A glutamate on one of the target's strands stands out at this site: the binder pairs with its backbone while reaching for its side chain with an arginine and a lysine. The target is a lipocalin-like domain-containing protein from Algibacter, and the binder is an 85-residue minibinder. Nothing here is measured; every structure and outcome is a prediction.

Target sequence: MSCSSDNDDNDKDSILLGVWQTSEVTTEATTTFTLVFGDNNTGLSIYAIETNTGEETSSLEPFNWELNGKVVTLLDTDVSGNSYEINDDGQLELTGSAGVVVLDKISNDYSDYY

Starting binder: QNPFRIVLNRIKRELKDFDIPEKLIELFVKRLEKKGGKINIIYQYKSKSVELDLIFDAKTREITVEAIDKKTGKELDVIVPVPPQ

Here is the predicted structure of the unmutated complex.
Amino acid sequence: MSCSSDNDDNDKDSILLGVWQTSEVTTEATTTFTLVFGDNNTGLSIYAIETNTGEETSSLEPFNWELNGKVVTLLDTDVSGNSYEINDDGQLELTGSAGVVVLDKISNDYSDYY
Amino acid sequence: QNPFRIVLNRIKRELKDFDIPEKLIELFVKRLEKKGGKINIIYQYKSKSVELDLIFDAKTREITVEAIDKKTGKELDVIVPVPPQ
Repeated sequence: MSCSSDNDDNDKDSILLGVWQTSEVTTEATTTFTLVFGDNNTGLSIYAIETNTGEETSSLEPFNWELNGKVVTLLDTDVSGNSYEINDDGQLELTGSAGVVVLDKISNDYSDYY
Repeated sequence: QNPFRIVLNRIKRELKDFDIPEKLIELFVKRLEKKGGKINIIYQYKSKSVELDLIFDAKTREITVEAIDKKTGKELDVIVPVPPQ
């Protein structure tokens, strides 16, 4: 038996995995932007509009990602904004948005999308 | 004899070339069953893009699926409406 060092240096991937979302409500519609981060550096972008009459449109685009420190880069995609950062409040913030585009983690369970 | 299961299976089969995750199809079909009305879905992956309209008229109980390959503009035959029993 030996006193081994802890192997806990990759907890940042587990923080990212899951479902992140922000919504904007107007008198005409609710717009929801969702980023899903899943296994094997895969993810899904979902942009949804639900009108006050109940009509829905959802636009979905898969992506791949890389995490370097707190910075998440979305690859080979037309997703709005290609770089996000996990901020000190545990939110996913679009780089360069000055806190305007910020997604909250709403679930650790991405399996509903896979 | 659940018509939403028929629709689900037909979408999976007819749109398999677009690589839509089956769980996403299940999610939207279940949402259609609960909510009714019309759900528009645009799925884009690599060079492929498909637009679906999922329509459930709770009064007539008709389910319609319309699909368009957005790259070619071609309508895809996914579903014939299933009449109520």

That glutamate is target E56. Binder strand 1 runs alongside it, with N40, I42 and Q44 making backbone hydrogen bonds along target E56, S58 and L60, while binder Y43 and Y45 rest on target P62. From binder helix 2, K23 lies against target Y113 and Y114, L24 against target L44, L60 and Y113, and F28 against target S58 and L60. Binder R31 forms a salt bridge with target E56, and binder K35 pairs with target E50 and E56 and hydrogen bonds to the backbone of G54.

## Candidate 1: I39Y

Predicted binding after I39Y is worse than that of the starting design, which remains the running best. On strand 1, the isoleucine only grazes target E56, whereas tyrosine lies against it. A bulky ring may be an awkward neighbour for a carboxylate already engaged in salt bridges.

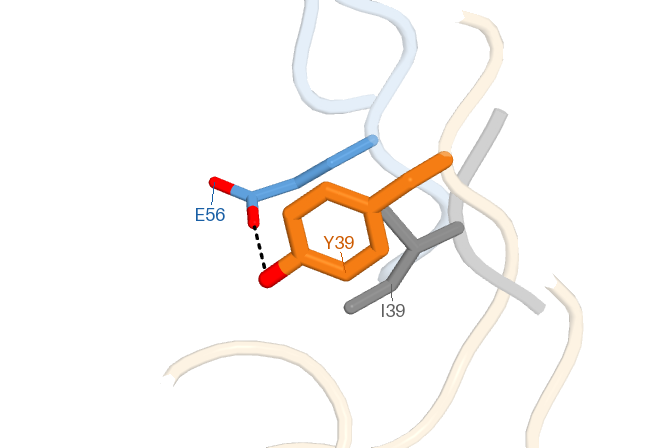
I39Y beside target E56, with the old side chain in gray, the new one in orange and the target in blue. In every panel, a dashed line is a polar contact in that particular model; some don't hold up in repeat predictions, and the text doesn't count them.

## Candidate 2: N40G

If N40G is made, binding is likely to be comparable, and the mutation is not kept. Glycine preserves the strand 1 backbone bonds to target E56 and S58 but gives up the asparagine's contact with T57. Elsewhere, binder K23 gains contact with target D112, and binder L24 loses target L44. Position 40 seems to contribute mainly through its backbone.

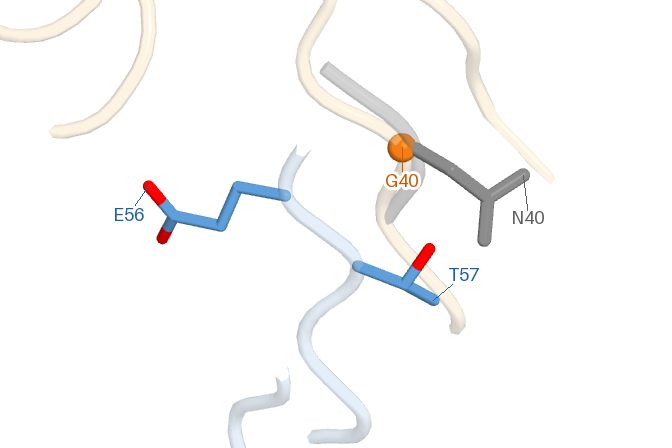
N40G with target E56 and T57.

## Candidate 3: K23W

According to the prediction, K23W makes the binder far worse at holding the target, so lysine stays. It lies against target Y113 and Y114, where a flexible, positively charged chain suits the aromatic rings. The tryptophan variant cannot be placed reliably on the target, so poor fit of its large, rigid ring is only a guess.

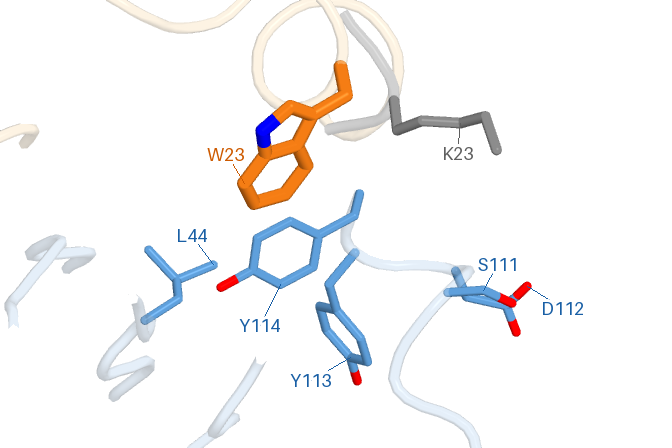
K23W with target L44 and S111 to Y114.

## Candidate 4: Y45D

After Y45D, the binder is expected to hold the target more tightly than the running best does. At the end of strand 1, aspartate rests on target P62 as tyrosine did, and neighbouring binder K46 gains a salt bridge with target D76. The benefit may be indirect, with the small, polar residue letting the adjoining loop settle differently. Y45D becomes the running best.

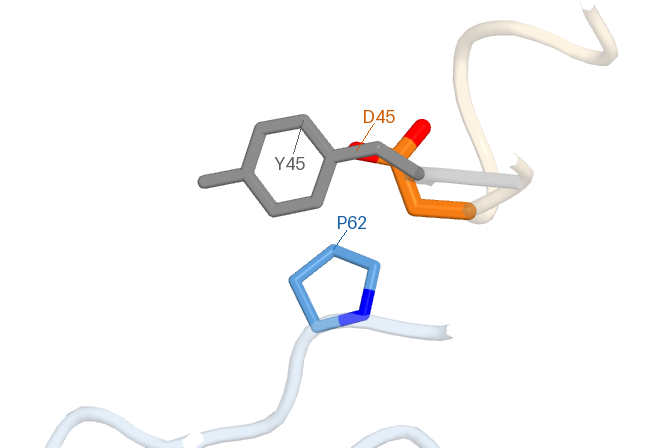
Y45D beside target P62.

## Candidate 5: V78A

After V78A, the binder likely binds as before, and the running best is unchanged. Neither valine nor alanine at this strand 4 position makes lasting contact with the target, which probably explains why trimming it matters little.

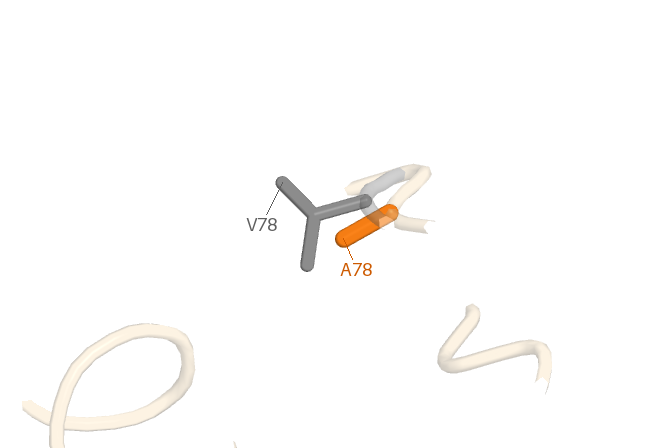
V78A, with no target residue near enough to draw.

## Candidate 6: I41V

Predicted binding after I41V is on par with that of the running best, so isoleucine stays. Either residue on strand 1 only brushes target S58 and L60, and the extra methyl group appears to add little.

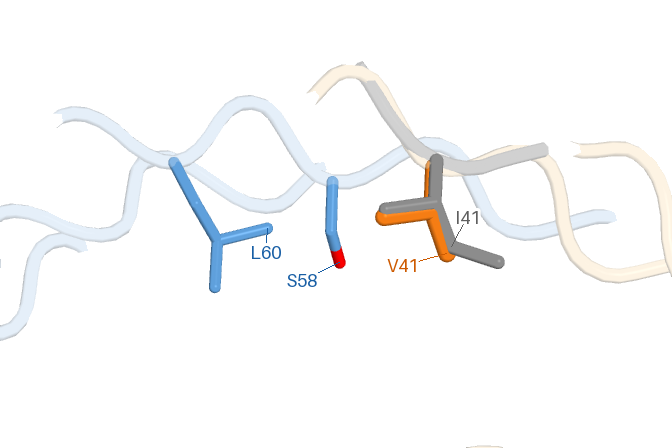
I41V with target S58 and L60.

## Candidate 7: I42A

If I42A is made, binding is likely to be far poorer, and the mutation is dropped. The strand 1 backbone still hydrogen bonds to target S58 and L60, but alanine loses the isoleucine's contact with S59. A β-branched side chain favors strand geometry and can shield backbone bonds from water, so either role may be what alanine lacks.

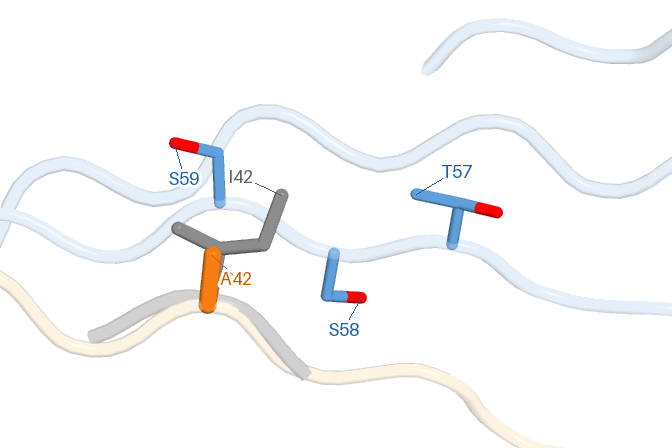
I42A with target T57, S58 and S59.

## Candidate 8: R31Y

The prediction is that R31Y makes the binder worse at holding the target. In the running best, this helix 2 arginine forms salt bridges with target E50 and E56. Tyrosine instead lies against target I46, S58 and L60 and hydrogen bonds to S58, with the binder docked differently. These contacts apparently do not repay the lost charge pairing, and arginine stays.

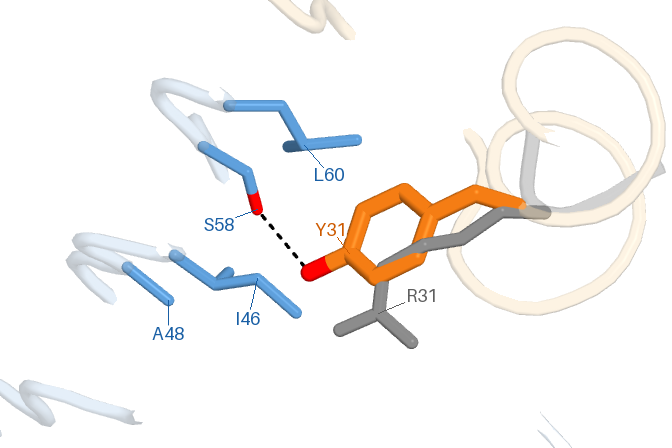
R31Y with target I46, A48, S58 and L60, the old binder overlaid on the new pose.

## Candidate 9: I39Q

After I39Q, the modelled binder holds on about as tightly as the running best does. Isoleucine, which in this background rests against target E56, gives way to a glutamine that hydrogen bonds to it, while binder K35 loses its bond to the target G54 backbone. A flexible amide seems easier to accommodate here than tyrosine, but it is not carried forward.

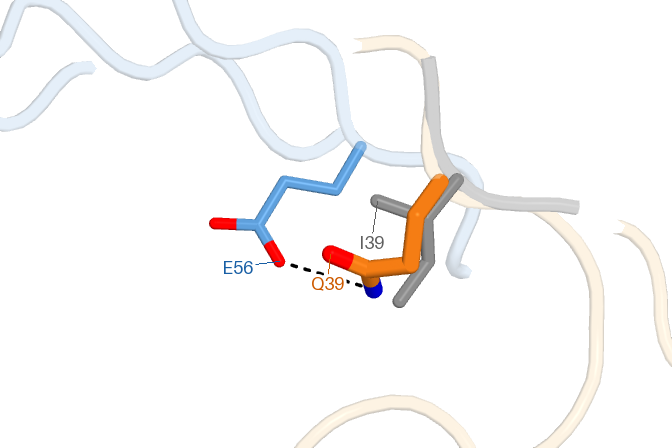
I39Q beside target E56.

## Candidate 10: R31K

With R31K, the binder is predicted to bind as before, and arginine is retained. Lysine still leans on target E56 and forms a salt bridge with it, although the link to target E50 goes. This suggests that E56 is the more important partner for the positive charge.

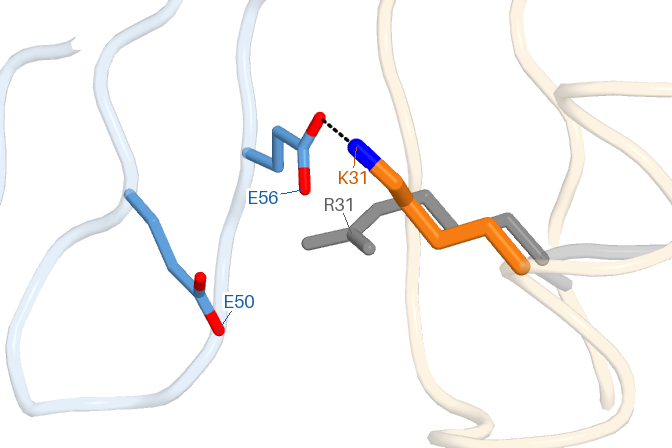
R31K with target E50 and E56.

## Candidate 11: Q44S

Computed binding after Q44S matches that of the running best, which stays in place. This strand 1 residue bonds to target L60 backbone to backbone, something serine does as readily as glutamine. The longer side chain appears dispensable.

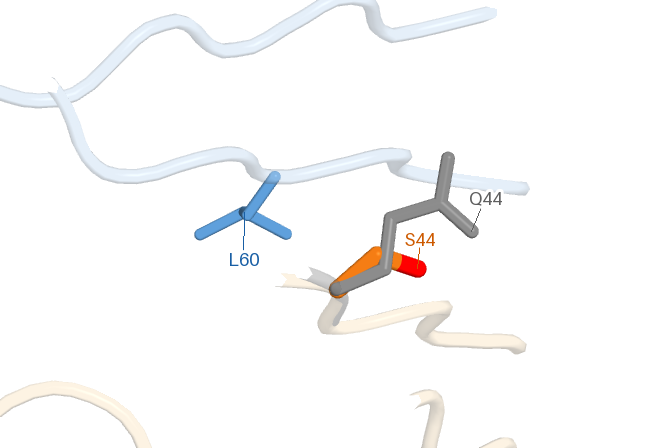
Q44S beside target L60.

## Candidate 12: D45V

If D45V is made, binding is expected to be far poorer, so aspartate stays. Valine still touches target P62, but binder K46 loses its salt bridge with target D76, and binder K35 its bond to target G54. Tyrosine, aspartate and valine all reach P62, so aspartate's advantage more plausibly lies in its effect on the surroundings.

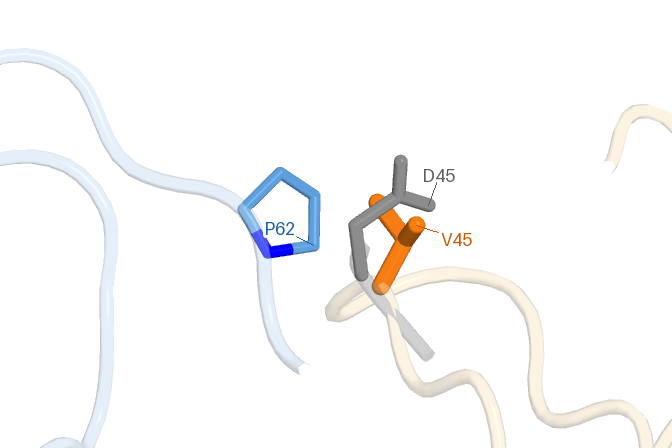
D45V beside target P62.

## Candidate 13: R31T

According to the prediction, R31T leaves the binder much worse at holding the target, and it is discarded. Short, neutral threonine hardly reaches target E56, and the salt bridges to E50 and E56 vanish. Binder F28 also loses contact with target S58, and binder K35 with target G54, suggesting that the charge helps seat this stretch of helix 2.

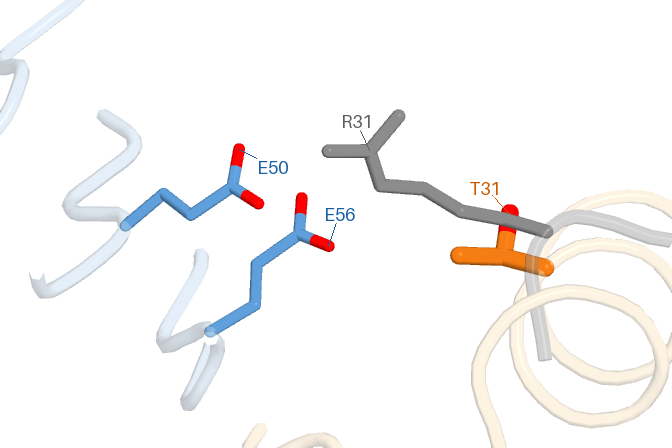
R31T with target E50 and E56.

## Candidate 14: K23W

After K23W, now in the Y45D background, the binder is predicted to hold on far more loosely than the running best does. Lysine here rests on target Y114, while tryptophan again yields no trustworthy arrangement of the complex, leaving no new contacts to interpret. Lysine stays.

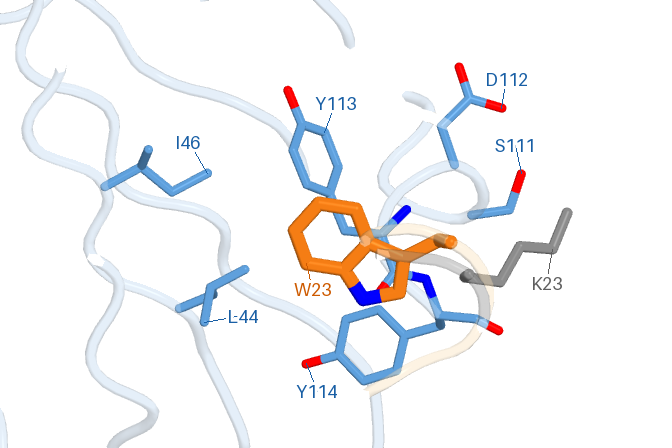
K23W overlaid on the earlier design's pose, with target L44, I46 and S111 to Y114.

## Candidate 15: R31N

After R31N, the binder likely binds much more loosely, and the mutation is set aside. Asparagine only skims target E56 and cannot replace the salt bridges to E50 and E56. As with threonine, binder F28 parts from target S58 and binder K35 from target G54. Polarity alone seems a poor substitute for reach and positive charge.

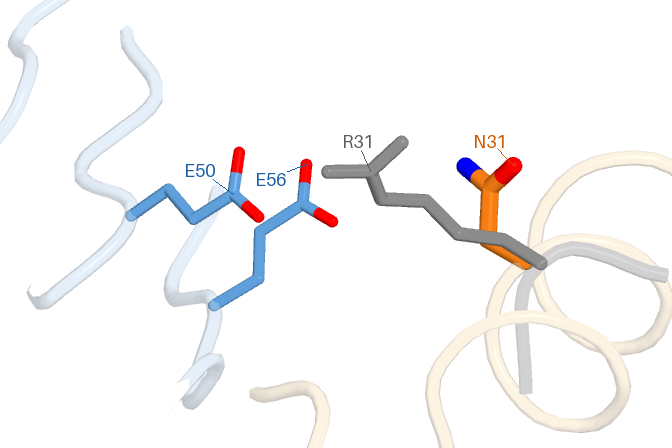
R31N with target E50 and E56.

## Candidate 16: L24M

Predicted binding after L24M is far worse than that of the running best, so leucine stays. From helix 2 it nestles among target L44, L60 and Y113. Methionine keeps the leucine contacts but misses Y113, and binder K35 loses its bond to target G54. Both side chains are hydrophobic, so leucine's branched shape is probably what suits this patch.

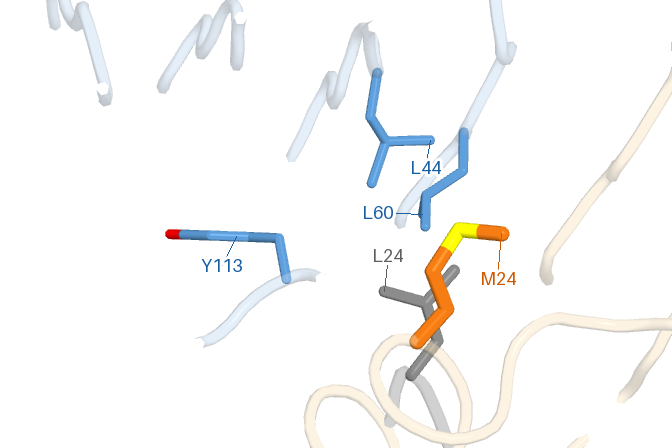
L24M with target L44, L60 and Y113.

## Candidate 17: F28Y

If F28Y is made, binding is predicted to be better. The helix 2 ring still lies on target S58 and L60, and its new hydroxyl allows a hydrogen bond to S58. The gain plausibly comes from adding a polar contact while preserving the packing. F28Y joins Y45D in the running best.

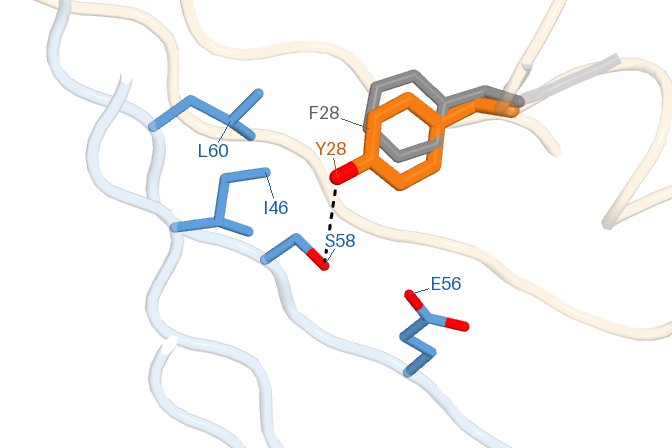
F28Y with target I46, E56, S58 and L60.

## Candidate 18: E75K

In the prediction, E75K makes the binder no better or worse at holding the target, and it is not kept. This strand 4 position has no persistent target contact with either charge. Binder K46 does lose its salt bridge with target D76, a reason to doubt that this bridge alone explains the benefit of Y45D.

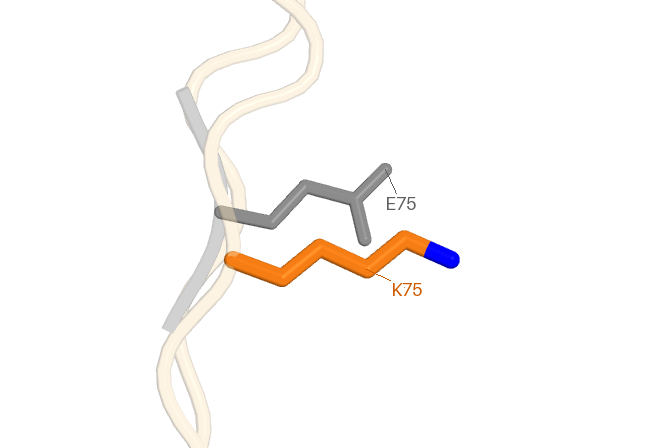
E75K, with no target residue close enough to show.

## Candidate 19: R31K

After R31K, this time alongside Y28, the binder is expected to hold on about as tightly as the running best does. Arginine and lysine each form a salt bridge with target E56, again suggesting that either long, positive side chain serves. Arginine is retained.

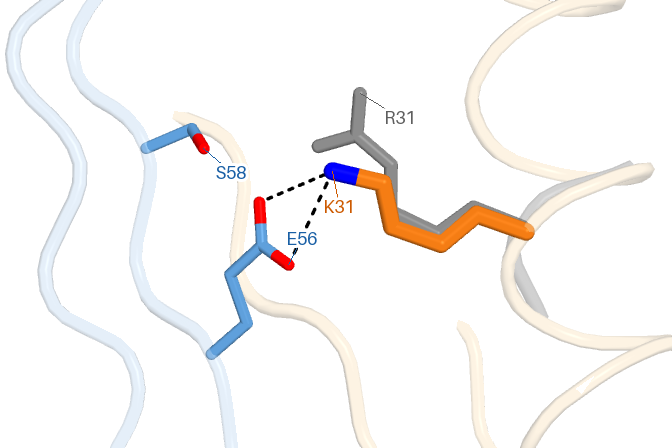
R31K with target E56 and S58.

## What the predictions favor

The overall best design is F28Y/Y45D, which is predicted to bind far better than the starting binder and has a confidently modelled interface.

Final binder: QNPFRIVLNRIKRELKDFDIPEKLIELYVKRLEKKGGKINIIYQDKSKSVELDLIFDAKTREITVEAIDKKTGKELDVIVPVPPQ

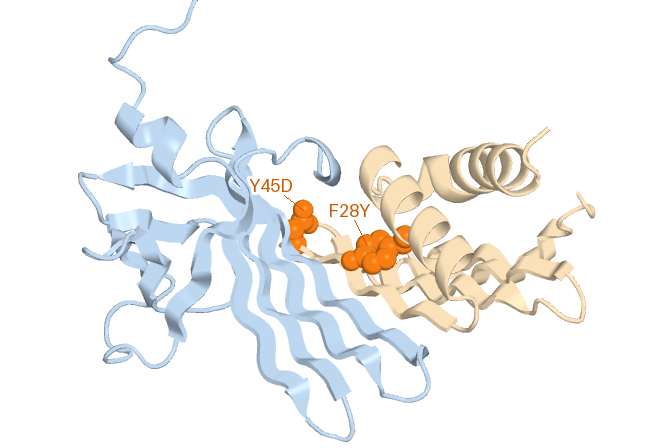
The whole final complex, with the target in pale blue, the binder in pale orange and the F28Y/Y45D side chains as orange spheres.

The predictions favor a binder that pairs a strand with the target backbone from E56 to L60. Along that strand, binder positions 40, 41 and 44 tolerate the smaller residues tried, whereas position 42 strongly prefers isoleucine to alanine. At binder position 45, beside target P62, aspartate does better than tyrosine or valine.

On binder helix 2, they favor lysine at 23 against target Y113 and Y114, leucine at 24 among target L44, L60 and Y113, and tyrosine at 28 to combine packing with a hydrogen bond to target S58. Binder position 31 calls for arginine or lysine facing target E56, which binder K35, never varied here, also engages.

The changes to avoid are tryptophan at 23, methionine at 24, neutral residues at 31, tyrosine at 39, alanine at 42 and valine at 45. Above all, the predictions favor keeping closely fitted side chains on the target's hydrophobic patch and a long, positive one within reach of its E56.